# Mutating an antibody Fv against a glutaredoxin domain-containing protein

The starting design is an antibody Fv that sits on its target, a glutaredoxin domain-containing protein, through loops from both chains.

Target sequence: MTNVATVYSTTTCPYCTMMKNYLTEQNIEFEEVLLTTEEEKKKLVEETGQMGVPQTKLNGKWILGFNPEAVQEALKG

Starting design: VH: EVQLVQSGAEVKKPGSSVKVSCKASGGFDSDDIISWVRQAPGQGLEWMGGILPVLDKANYAQKFQGRVTITADESTSTAYMELSSLRSEDTAVYYCAREDIFEPYVSSWGQGTLVTVSS VL: NFMLTQPHSVSESPGKTVTISCTRSSGNIRHYFVYWYQQRPGSAPTTVIYRNDLRSSGVPDRFSGSIDSSSNSASLTISGLKTEDEADYYCQSVDFRTNELVFGGGTKLTVL

Backbone model:
Amino acid sequence: MTNVATVYSTTTCPYCTMMKNYLTEQNIEFEEVLLTTEEEKKKLVEETGQMGVPQTKLNGKWILGFNPEAVQEALKG
Amino acid sequence: EVQLVQSGAEVKKPGSSVKVSCKASGGFDSDDIISWVRQAPGQGLEWMGGILPVLDKANYAQKFQGRVTITADESTSTAYMELSSLRSEDTAVYYCAREDIFEPYVSSWGQGTLVTVSS
Amino acid sequence: NFMLTQPHSVSESPGKTVTISCTRSSGNIRHYFVYWYQQRPGSAPTTVIYRNDLRSSGVPDRFSGSIDSSSNSASLTISGLKTEDEADYYCQSVDFRTNELVFGGGTKLTVL
């Protein structure tokens, strides 16, 4: 079973694109959840306490923005 | 085009508080963050925090945590920054700024509000 | 946390080219967009470069931005210098650990 990430993103999000490209380069499978409604955005902020995108869940850890170090840390384990 | 208009200059005594307003003339978009950046005389820009008005969610720079409160009133399209326990080193021009929740940089700036803290 | 370090001042003659550096203290600079702001005396800042190298609307093409991974730095380059370019210039990136905007210390450009 490979690591599977969930990338929460919006339609125009440069850092979301960078994160998805990085995950692809690292052979990390991911799914994308496109936030299109205020309720979806609110639910994410309530769960993570963080504003902004991308927010990536990987191995039970939340990663804000494009952060290769945090991705590699989440893979440990 | 969002234009940010701030309240006028203030003179305050040490130990008091100041509340600066920032009105978004075109209203708040759902993705707007209204943030605050200050600049002491002859010094650089310092980010203080910001608010996402649609969710009433604020984030603060660690340096200002506990002294700054940022709020917004959607009905008047106005954001507020209140700084408490003022000291002379808080003398600065305070700018409100528009950020986008999706791309954190300042896309537009208010005109600035000079706050002078003197005994 | 990271810092963005800029030279305190630079100067150059009209018509010449100047480059203002912005060095990131930790993390790979190409993983984080750099933005540049111009502040003329007595005025609010304005955004001149976004996403490393894109000019804001109305900014002349003699302003350009670039990234150098080997020095972990960004640069703002202004060619054909004019006296109206005399201003303070700030670079900025986001700190995703804290969701804060981090500004460089600023560079005073003097056009002699």

Every structure and outcome here is a computed prediction, not a laboratory measurement. Numbering is sequential along each chain rather than following an antibody scheme.

Heavy-chain Asp31 forms a salt bridge with target Lys41, while heavy-chain Leu52, Lys57 and Ile101 gather around target Met51. Light-chain Phe33 and Phe96 both meet target Tyr15. Each round mutates the best design so far, called the incumbent.

## Round 1: heavy-chain L55D + K57I

Heavy-chain Leu55 rests against target Lys42 and Val45. Heavy-chain Lys57 contacts target Val45 and Met51 and hydrogen-bonds to the Gly49 backbone.

The variant is predicted to bind far worse and is dropped. No reliable pose emerges, but a carboxylate beside nonpolar target Val45 may be costly.

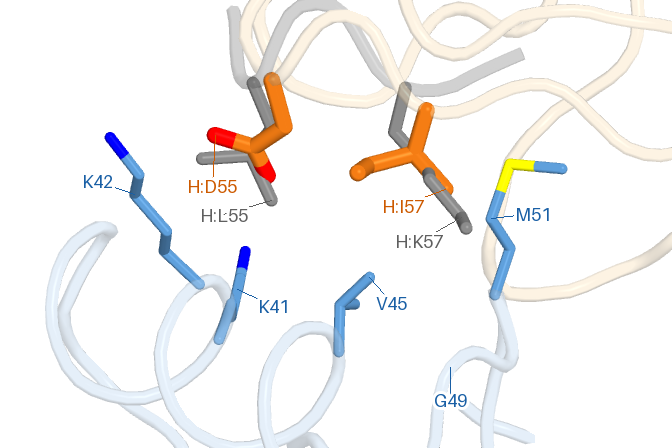
Heavy-chain L55D + K57I near target Lys42, Val45 and Met51, with old side chains gray, new ones orange and target residues blue. These views use one predicted model apiece and draw its polar contacts as dashes; a bond that most other predictions lack is treated as absent in the text.

## Round 2: heavy-chain S30H + light-chain H31V

Heavy-chain Ser30 grazes target Glu38, and light-chain His31 lies against target Phe66 and Pro68.

Modelled binding is less tight than the incumbent's, so neither mutation is kept. The pose is too uncertain to show which is responsible.

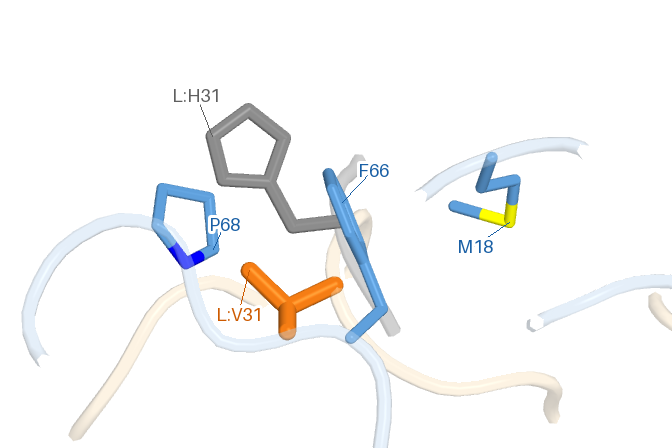
Light-chain H31V beside target Met18, Phe66 and Pro68.

## Round 3: light-chain H31N + T98V

Light-chain His31, against target Phe66 and Pro68, now becomes asparagine. Light-chain Thr98 has no lasting target contact.

The pair is predicted to stabilize the complex and joins the incumbent. The asparagine keeps only target Phe66, the valine makes no steady contact, and heavy-chain Ile33 gains contact with target Met51. These changes do not clearly explain the gain.

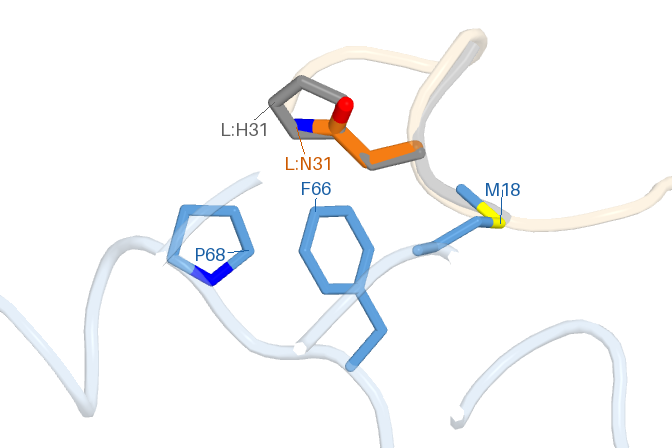
Light-chain H31N beside target Met18, Phe66 and Pro68.

## Round 4: heavy-chain L55K + light-chain R30K

Lysines replace heavy-chain Leu55, on target Lys42 and Val45, and light-chain Arg30, which brushes target Met18.

The variant is expected to bind far worse and is discarded. It has no dependable pose. Position 55 may tolerate charge of either sign poorly, although neither test isolates it.

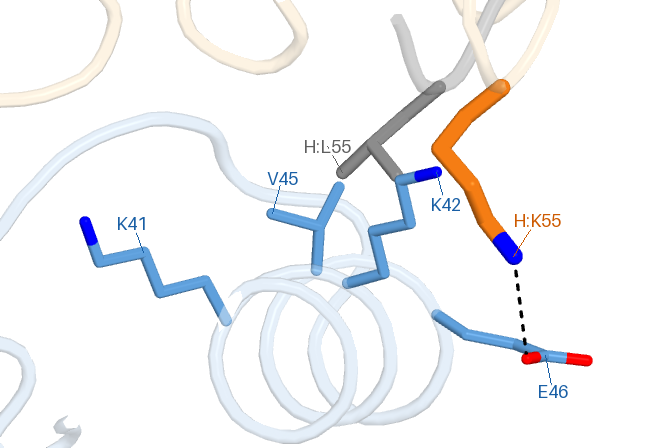
Heavy-chain L55K near target Lys42, Val45 and Glu46.

## Round 5: heavy-chain I101Q + light-chain F33Y

In the incumbent, heavy-chain Ile101 skims target Gly52 and Val53. Light-chain Phe33 covers target Pro14, Tyr15 and Met18, with a backbone hydrogen bond to that tyrosine.

Predicted binding is weaker, and the incumbent stays. The new tyrosine preserves those contacts, while the glutamine only grazes target Lys41 and Met51 through Val53. Either added polar group might lose water without gaining a partner.

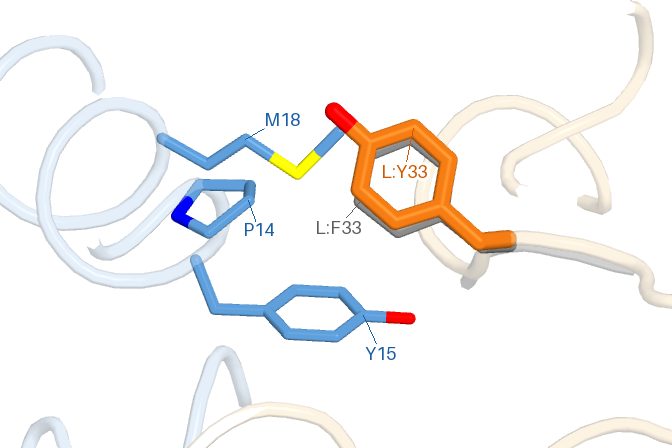
Light-chain F33Y beside target Pro14, Tyr15 and Met18.

## Round 6: heavy-chain L52F + light-chain R51K

Heavy-chain Leu52 leans on target Met51, and light-chain Arg51 just reaches target Pro14.

The mutations destabilize the modelled complex and are dropped. Neither new residue holds a contact, and hydrogen bonds to target Glu38 and Gly49 disappear. The rigid ring may fit poorly in the leucine's place, shifting the binder.

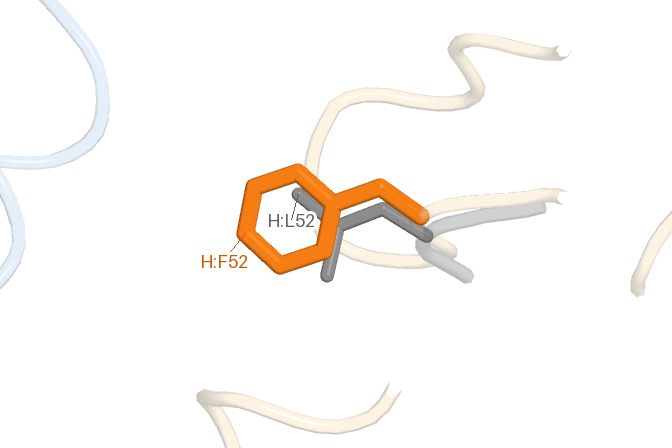
Heavy-chain L52F, with the old binder laid onto the new pose and no target residue close enough to draw.

## Round 7: heavy-chain L52F + light-chain G27H + F96E

Heavy-chain Leu52 contacts target Met51, light-chain Gly27 has no steady partner, and light-chain Phe96 spans target Tyr15, Leu64, Gly65 and Phe66.

The variant is predicted to bind far worse and is set aside. Its placement is uncertain, but a charge on that largely nonpolar patch plausibly adds to any cost of L52F.

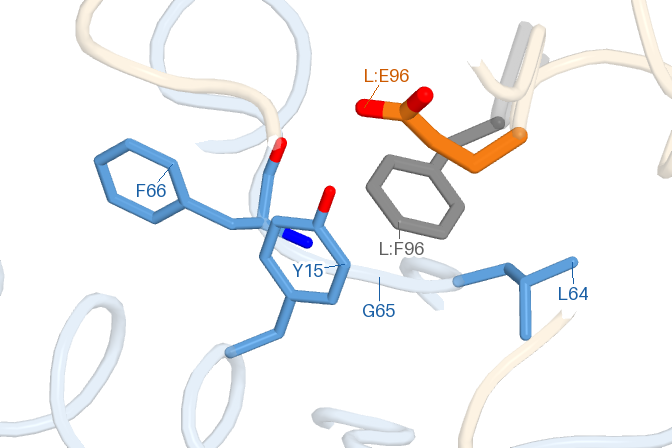
Light-chain F96E near target Tyr15, Leu64, Gly65 and Phe66.

## Round 8: heavy-chain G50Y + F102Q

Heavy-chain Gly50 scarcely meets target Met51, while heavy-chain Phe102 sits on target Thr10 and Val53.

Computed binding is weaker, so the incumbent remains. The tyrosine packs against target Met51, and the glutamine hydrogen-bonds to target Thr10 while retaining Val53. However, heavy-chain Ile33 loses target Met51 and heavy-chain Lys57 loses its hydrogen bond, suggesting that the tyrosine crowds its neighbors.

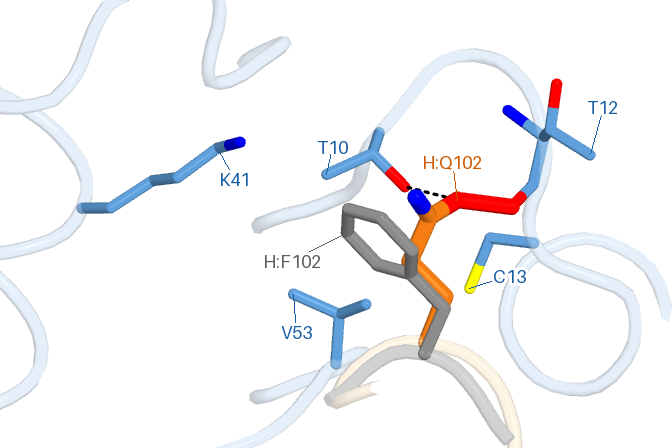
Heavy-chain F102Q near target Thr10, Lys41 and Val53.

## Round 9: light-chain V94W + R97I

Light-chain Val94 lightly touches target Tyr15, and light-chain Arg97 has no stable contact.

The predicted stability of the complex is about unchanged, and the incumbent stays. The tryptophan reaches target Tyr15, Gly52, Val53, Leu64 and Gly65, and the isoleucine brushes target Asn67. The heavy chain gains a backbone hydrogen bond at target Gly52 but loses the bond to Gly49, so gains and losses may cancel.

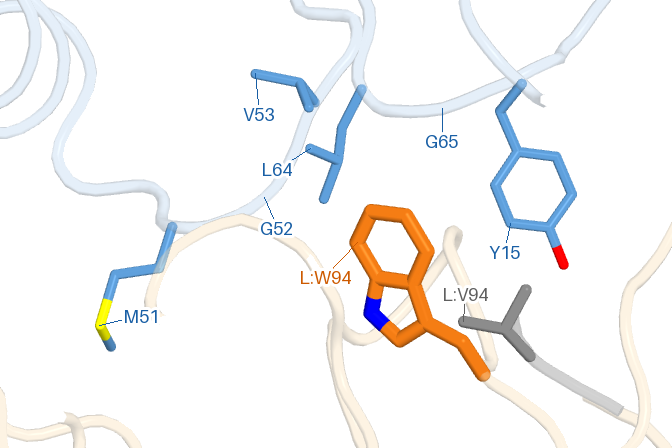
Light-chain V94W among target Tyr15, Gly52, Val53 and Leu64.

## Round 10: heavy-chain D31W + light-chain N99I

Heavy-chain Asp31 pairs with target Lys41, close to the like-charged Glu38. Light-chain Asn99 contacts target Leu64 and hydrogen-bonds to target Gln50 and the Met51 backbone.

The variant is expected to bind far worse and is dropped. The tryptophan lies on target Lys41 and the isoleucine on target Leu64, but packing apparently cannot replace the lost salt bridge and hydrogen bonds.

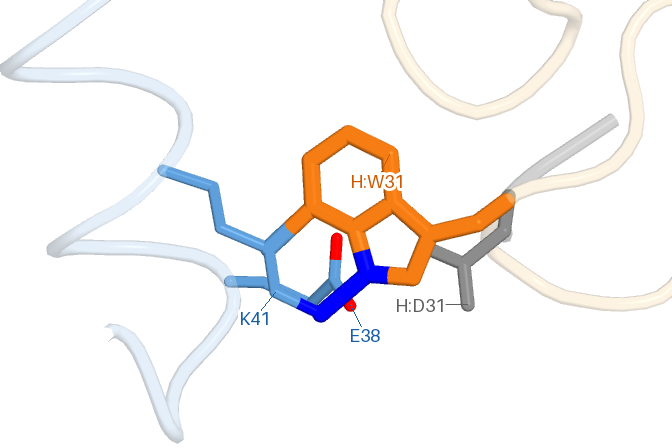
Heavy-chain D31W beside target Glu38 and Lys41.

## Round 11: heavy-chain S30R + A58K + light-chain V94Y

Heavy-chain Ser30 hydrogen-bonds to target Glu38 in the incumbent. Heavy-chain Ala58 grazes target Met51, and light-chain Val94 grazes target Tyr15.

Modelled binding is far weaker, and the incumbent holds. No trustworthy pose results. All three side chains grow, so crowding is one possible cause.

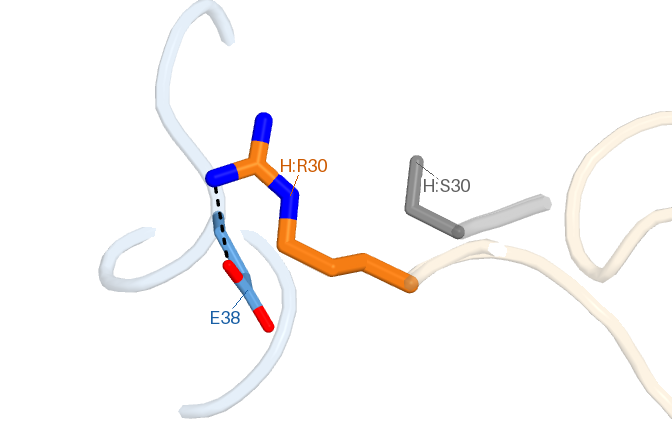
Heavy-chain S30R beside target Glu38.

## Round 12: heavy-chain D31I + light-chain R97H

Heavy-chain Asp31 bridges to target Lys41, whereas light-chain Arg97 lacks a steady partner.

The pair is predicted to destabilize the complex greatly and is discarded. The isoleucine hardly reaches target Lys41, the histidine skims target Asn67 and Glu69, and light-chain Asn99 loses its bond to target Met51. The missing salt bridge is again a likely cost.

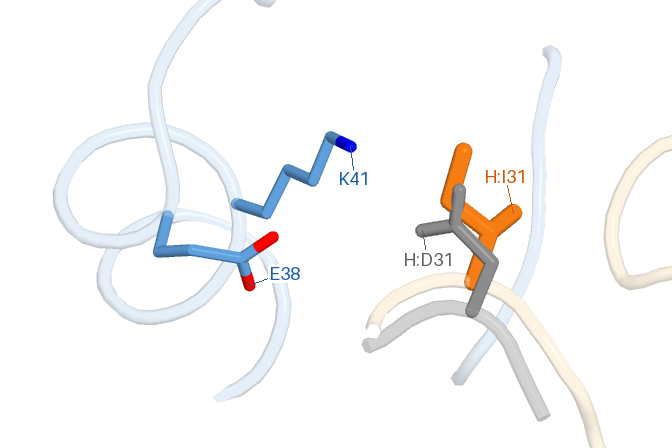
Heavy-chain D31I beside target Glu38 and Lys41.

## Round 13: heavy-chain D31N + L52I

Residues of similar size replace heavy-chain Asp31, paired with target Lys41, and heavy-chain Leu52, on target Met51.

The variant is predicted to bind worse and is not kept. The asparagine hydrogen-bonds to target Lys41 and the isoleucine retains target Met51, but heavy-chain Lys57 leaves target Gly49. A neutral hydrogen bond may only partly replace a charge pair.

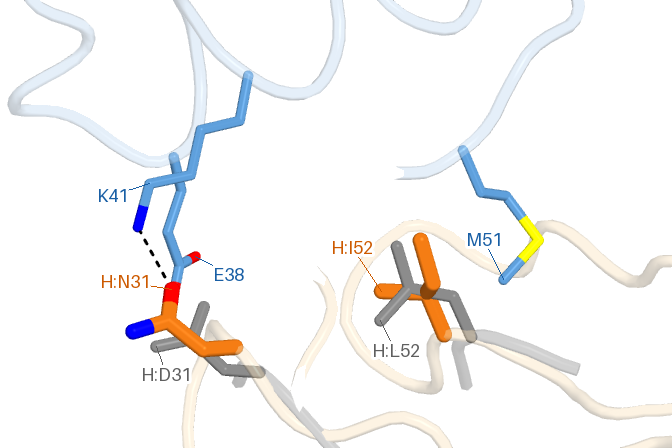
Heavy-chain D31N + L52I with target Glu38, Lys41 and Met51.

## Round 14: heavy-chain D31Y + V54Q + light-chain F96W

Heavy-chain Asp31 pairs with target Lys41, and heavy-chain Val54 brushes target Glu38. Light-chain Phe96 covers target Tyr15 and Leu64 through Phe66.

Computed binding is less tight, leaving the incumbent in place. The tyrosine hydrogen-bonds to target Glu38 and Lys41, the glutamine grazes target Lys42, and the tryptophan keeps the old ring's contacts. The lost negative charge may again outweigh new hydrogen bonds.

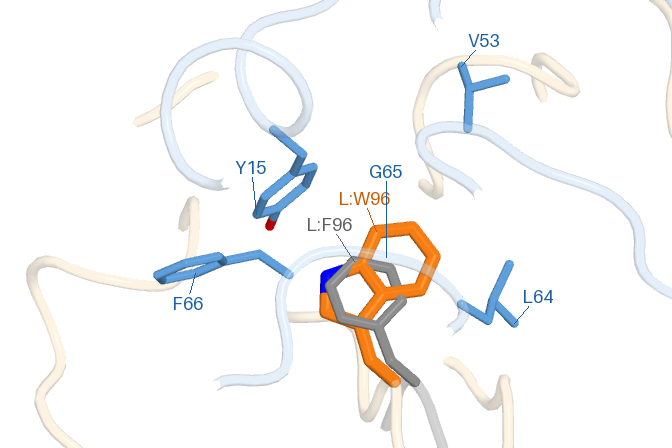
Light-chain F96W near target Tyr15, Leu64, Gly65 and Phe66.

## Round 15: heavy-chain L55E + light-chain F33M

Heavy-chain Leu55 meets target Lys42 and Val45, and light-chain Phe33 meets target Pro14, Tyr15 and Met18.

The mutations strongly destabilize the modelled complex and are dropped. Without a reliable pose, both the charge at position 55 and the lost aromatic ring remain possible causes.

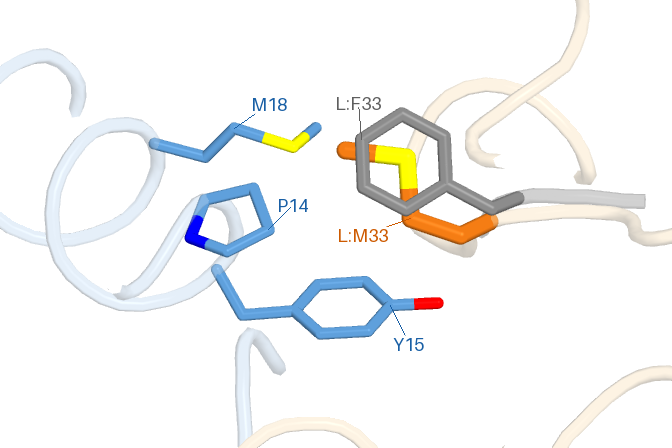
Light-chain F33M beside target Pro14, Tyr15 and Met18.

## Round 16: heavy-chain S30R + I33Y

Heavy-chain Ser30 hydrogen-bonds to target Glu38, and heavy-chain Ile33 rests on target Met51.

The variant is expected to bind far worse and is set aside. It cannot be placed with confidence. Arginine could in principle pair with the glutamate, but this loop may lack room for the larger residues.

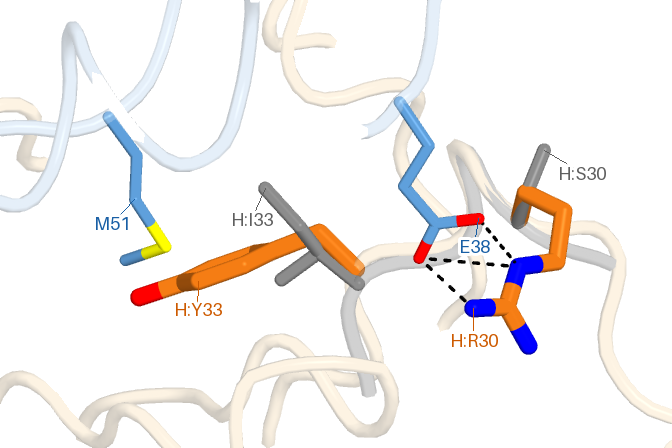
Heavy-chain S30R + I33Y with target Glu38 and Met51.

## Round 17: heavy-chain L55A + I101H + F102G

Heavy-chain Leu55 contacts target Lys42 and Val45. Heavy-chain Ile101 skims target Gly52 and Val53, and heavy-chain Phe102 lies on target Thr10 and Val53.

The variant is predicted to bind far more tightly and becomes the incumbent. The alanine keeps both of leucine's partners, the histidine grazes target Thr12, and the glycine makes no steady contact. At target Glu38, heavy-chain Val54 gains packing, heavy-chain Ser30 loses its hydrogen bond, and the like charge of heavy-chain Asp31 is no longer close. Less bulk and a more flexible loop may let the binder settle better, though no single mutation can be credited.

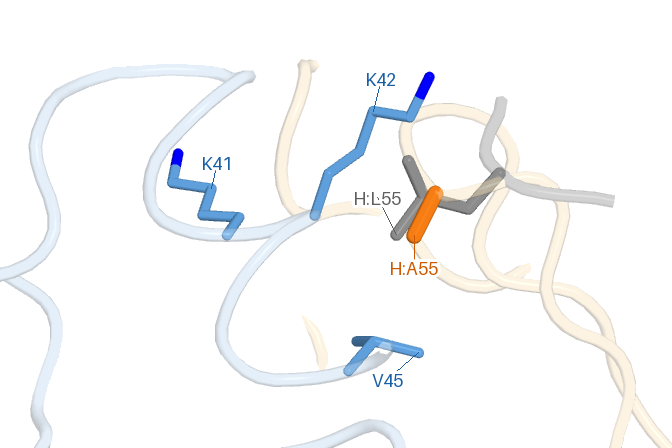
Heavy-chain L55A near target Lys41, Lys42 and Val45.

## Round 18: heavy-chain N59M + H101Q

Heavy-chain Asn59 lies against target Met51, and heavy-chain His101 just reaches target Thr12.

The pair is predicted to stabilize the complex and is carried forward. The methionine covers target Gln50 and Met51. The glutamine packs against target Thr10, Lys41 and Gly52, hydrogen-bonds to Lys41 and the Met51 backbone, and pairs backbone to backbone with Val53. These gains apparently outweigh hydrogen bonds lost by heavy-chain Lys57 and light-chain Asn99. Glutamine made only glancing contacts here in round 5, so the neighboring glycine may be giving it room.

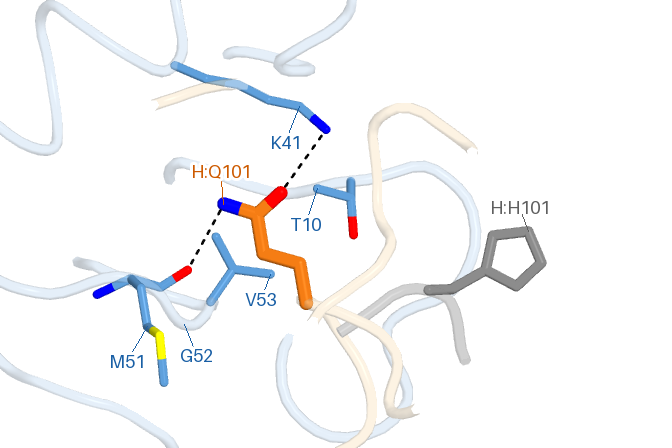
Heavy-chain H101Q among target Thr10, Lys41, Met51, Gly52 and Val53, with the old binder laid onto the new pose.

## The final design and what the target wants

The best design comes from round 18 and is predicted to bind far better than the start, with a confidently modelled interface. It carries heavy-chain L55A + N59M + I101Q + F102G and light-chain H31N + T98V.

Final design: VH: EVQLVQSGAEVKKPGSSVKVSCKASGGFDSDDIISWVRQAPGQGLEWMGGILPVADKAMYAQKFQGRVTITADESTSTAYMELSSLRSEDTAVYYCAREDQGEPYVSSWGQGTLVTVSS VL: NFMLTQPHSVSESPGKTVTISCTRSSGNIRNYFVYWYQQRPGSAPTTVIYRNDLRSSGVPDRFSGSIDSSSNSASLTISGLKTEDEADYYCQSVDFRVNELVFGGGTKLTVL

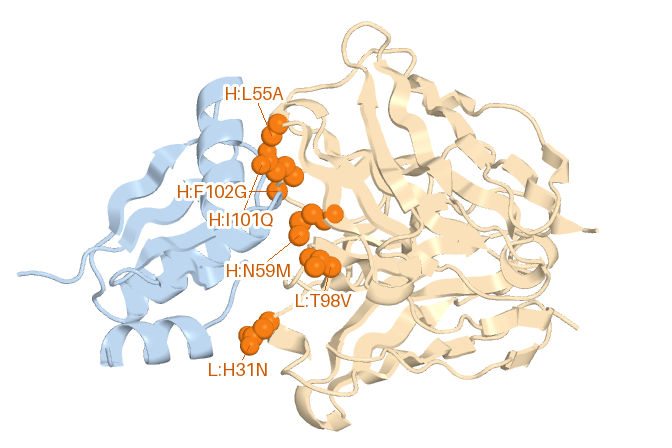
The whole final complex, with the target pale blue, the binder pale orange and side chains that differ from the start as orange spheres.

Because every round combines mutations, preferences at single positions are inferences. The predictions favor aspartate at heavy-chain 31, facing target Lys41, and nonpolar, nonaromatic side chains at heavy-chain 33, 52 and 59 around target Met51. They favor a small, uncharged residue at heavy-chain 55, and glutamine at heavy-chain 101 with glycine beside it, where the amide can reach the target backbone. Phenylalanines at light-chain 33 and 96 suit the largely nonpolar surface around target Tyr15.

The predictions disfavor variants that put charge at heavy-chain 55 or light-chain 96, add bulk at heavy-chain 30, 33, 50 or 52, or give up the salt bridge. Extra contacts alone do not ensure better predicted binding, and smaller side chains can serve this target better than larger ones.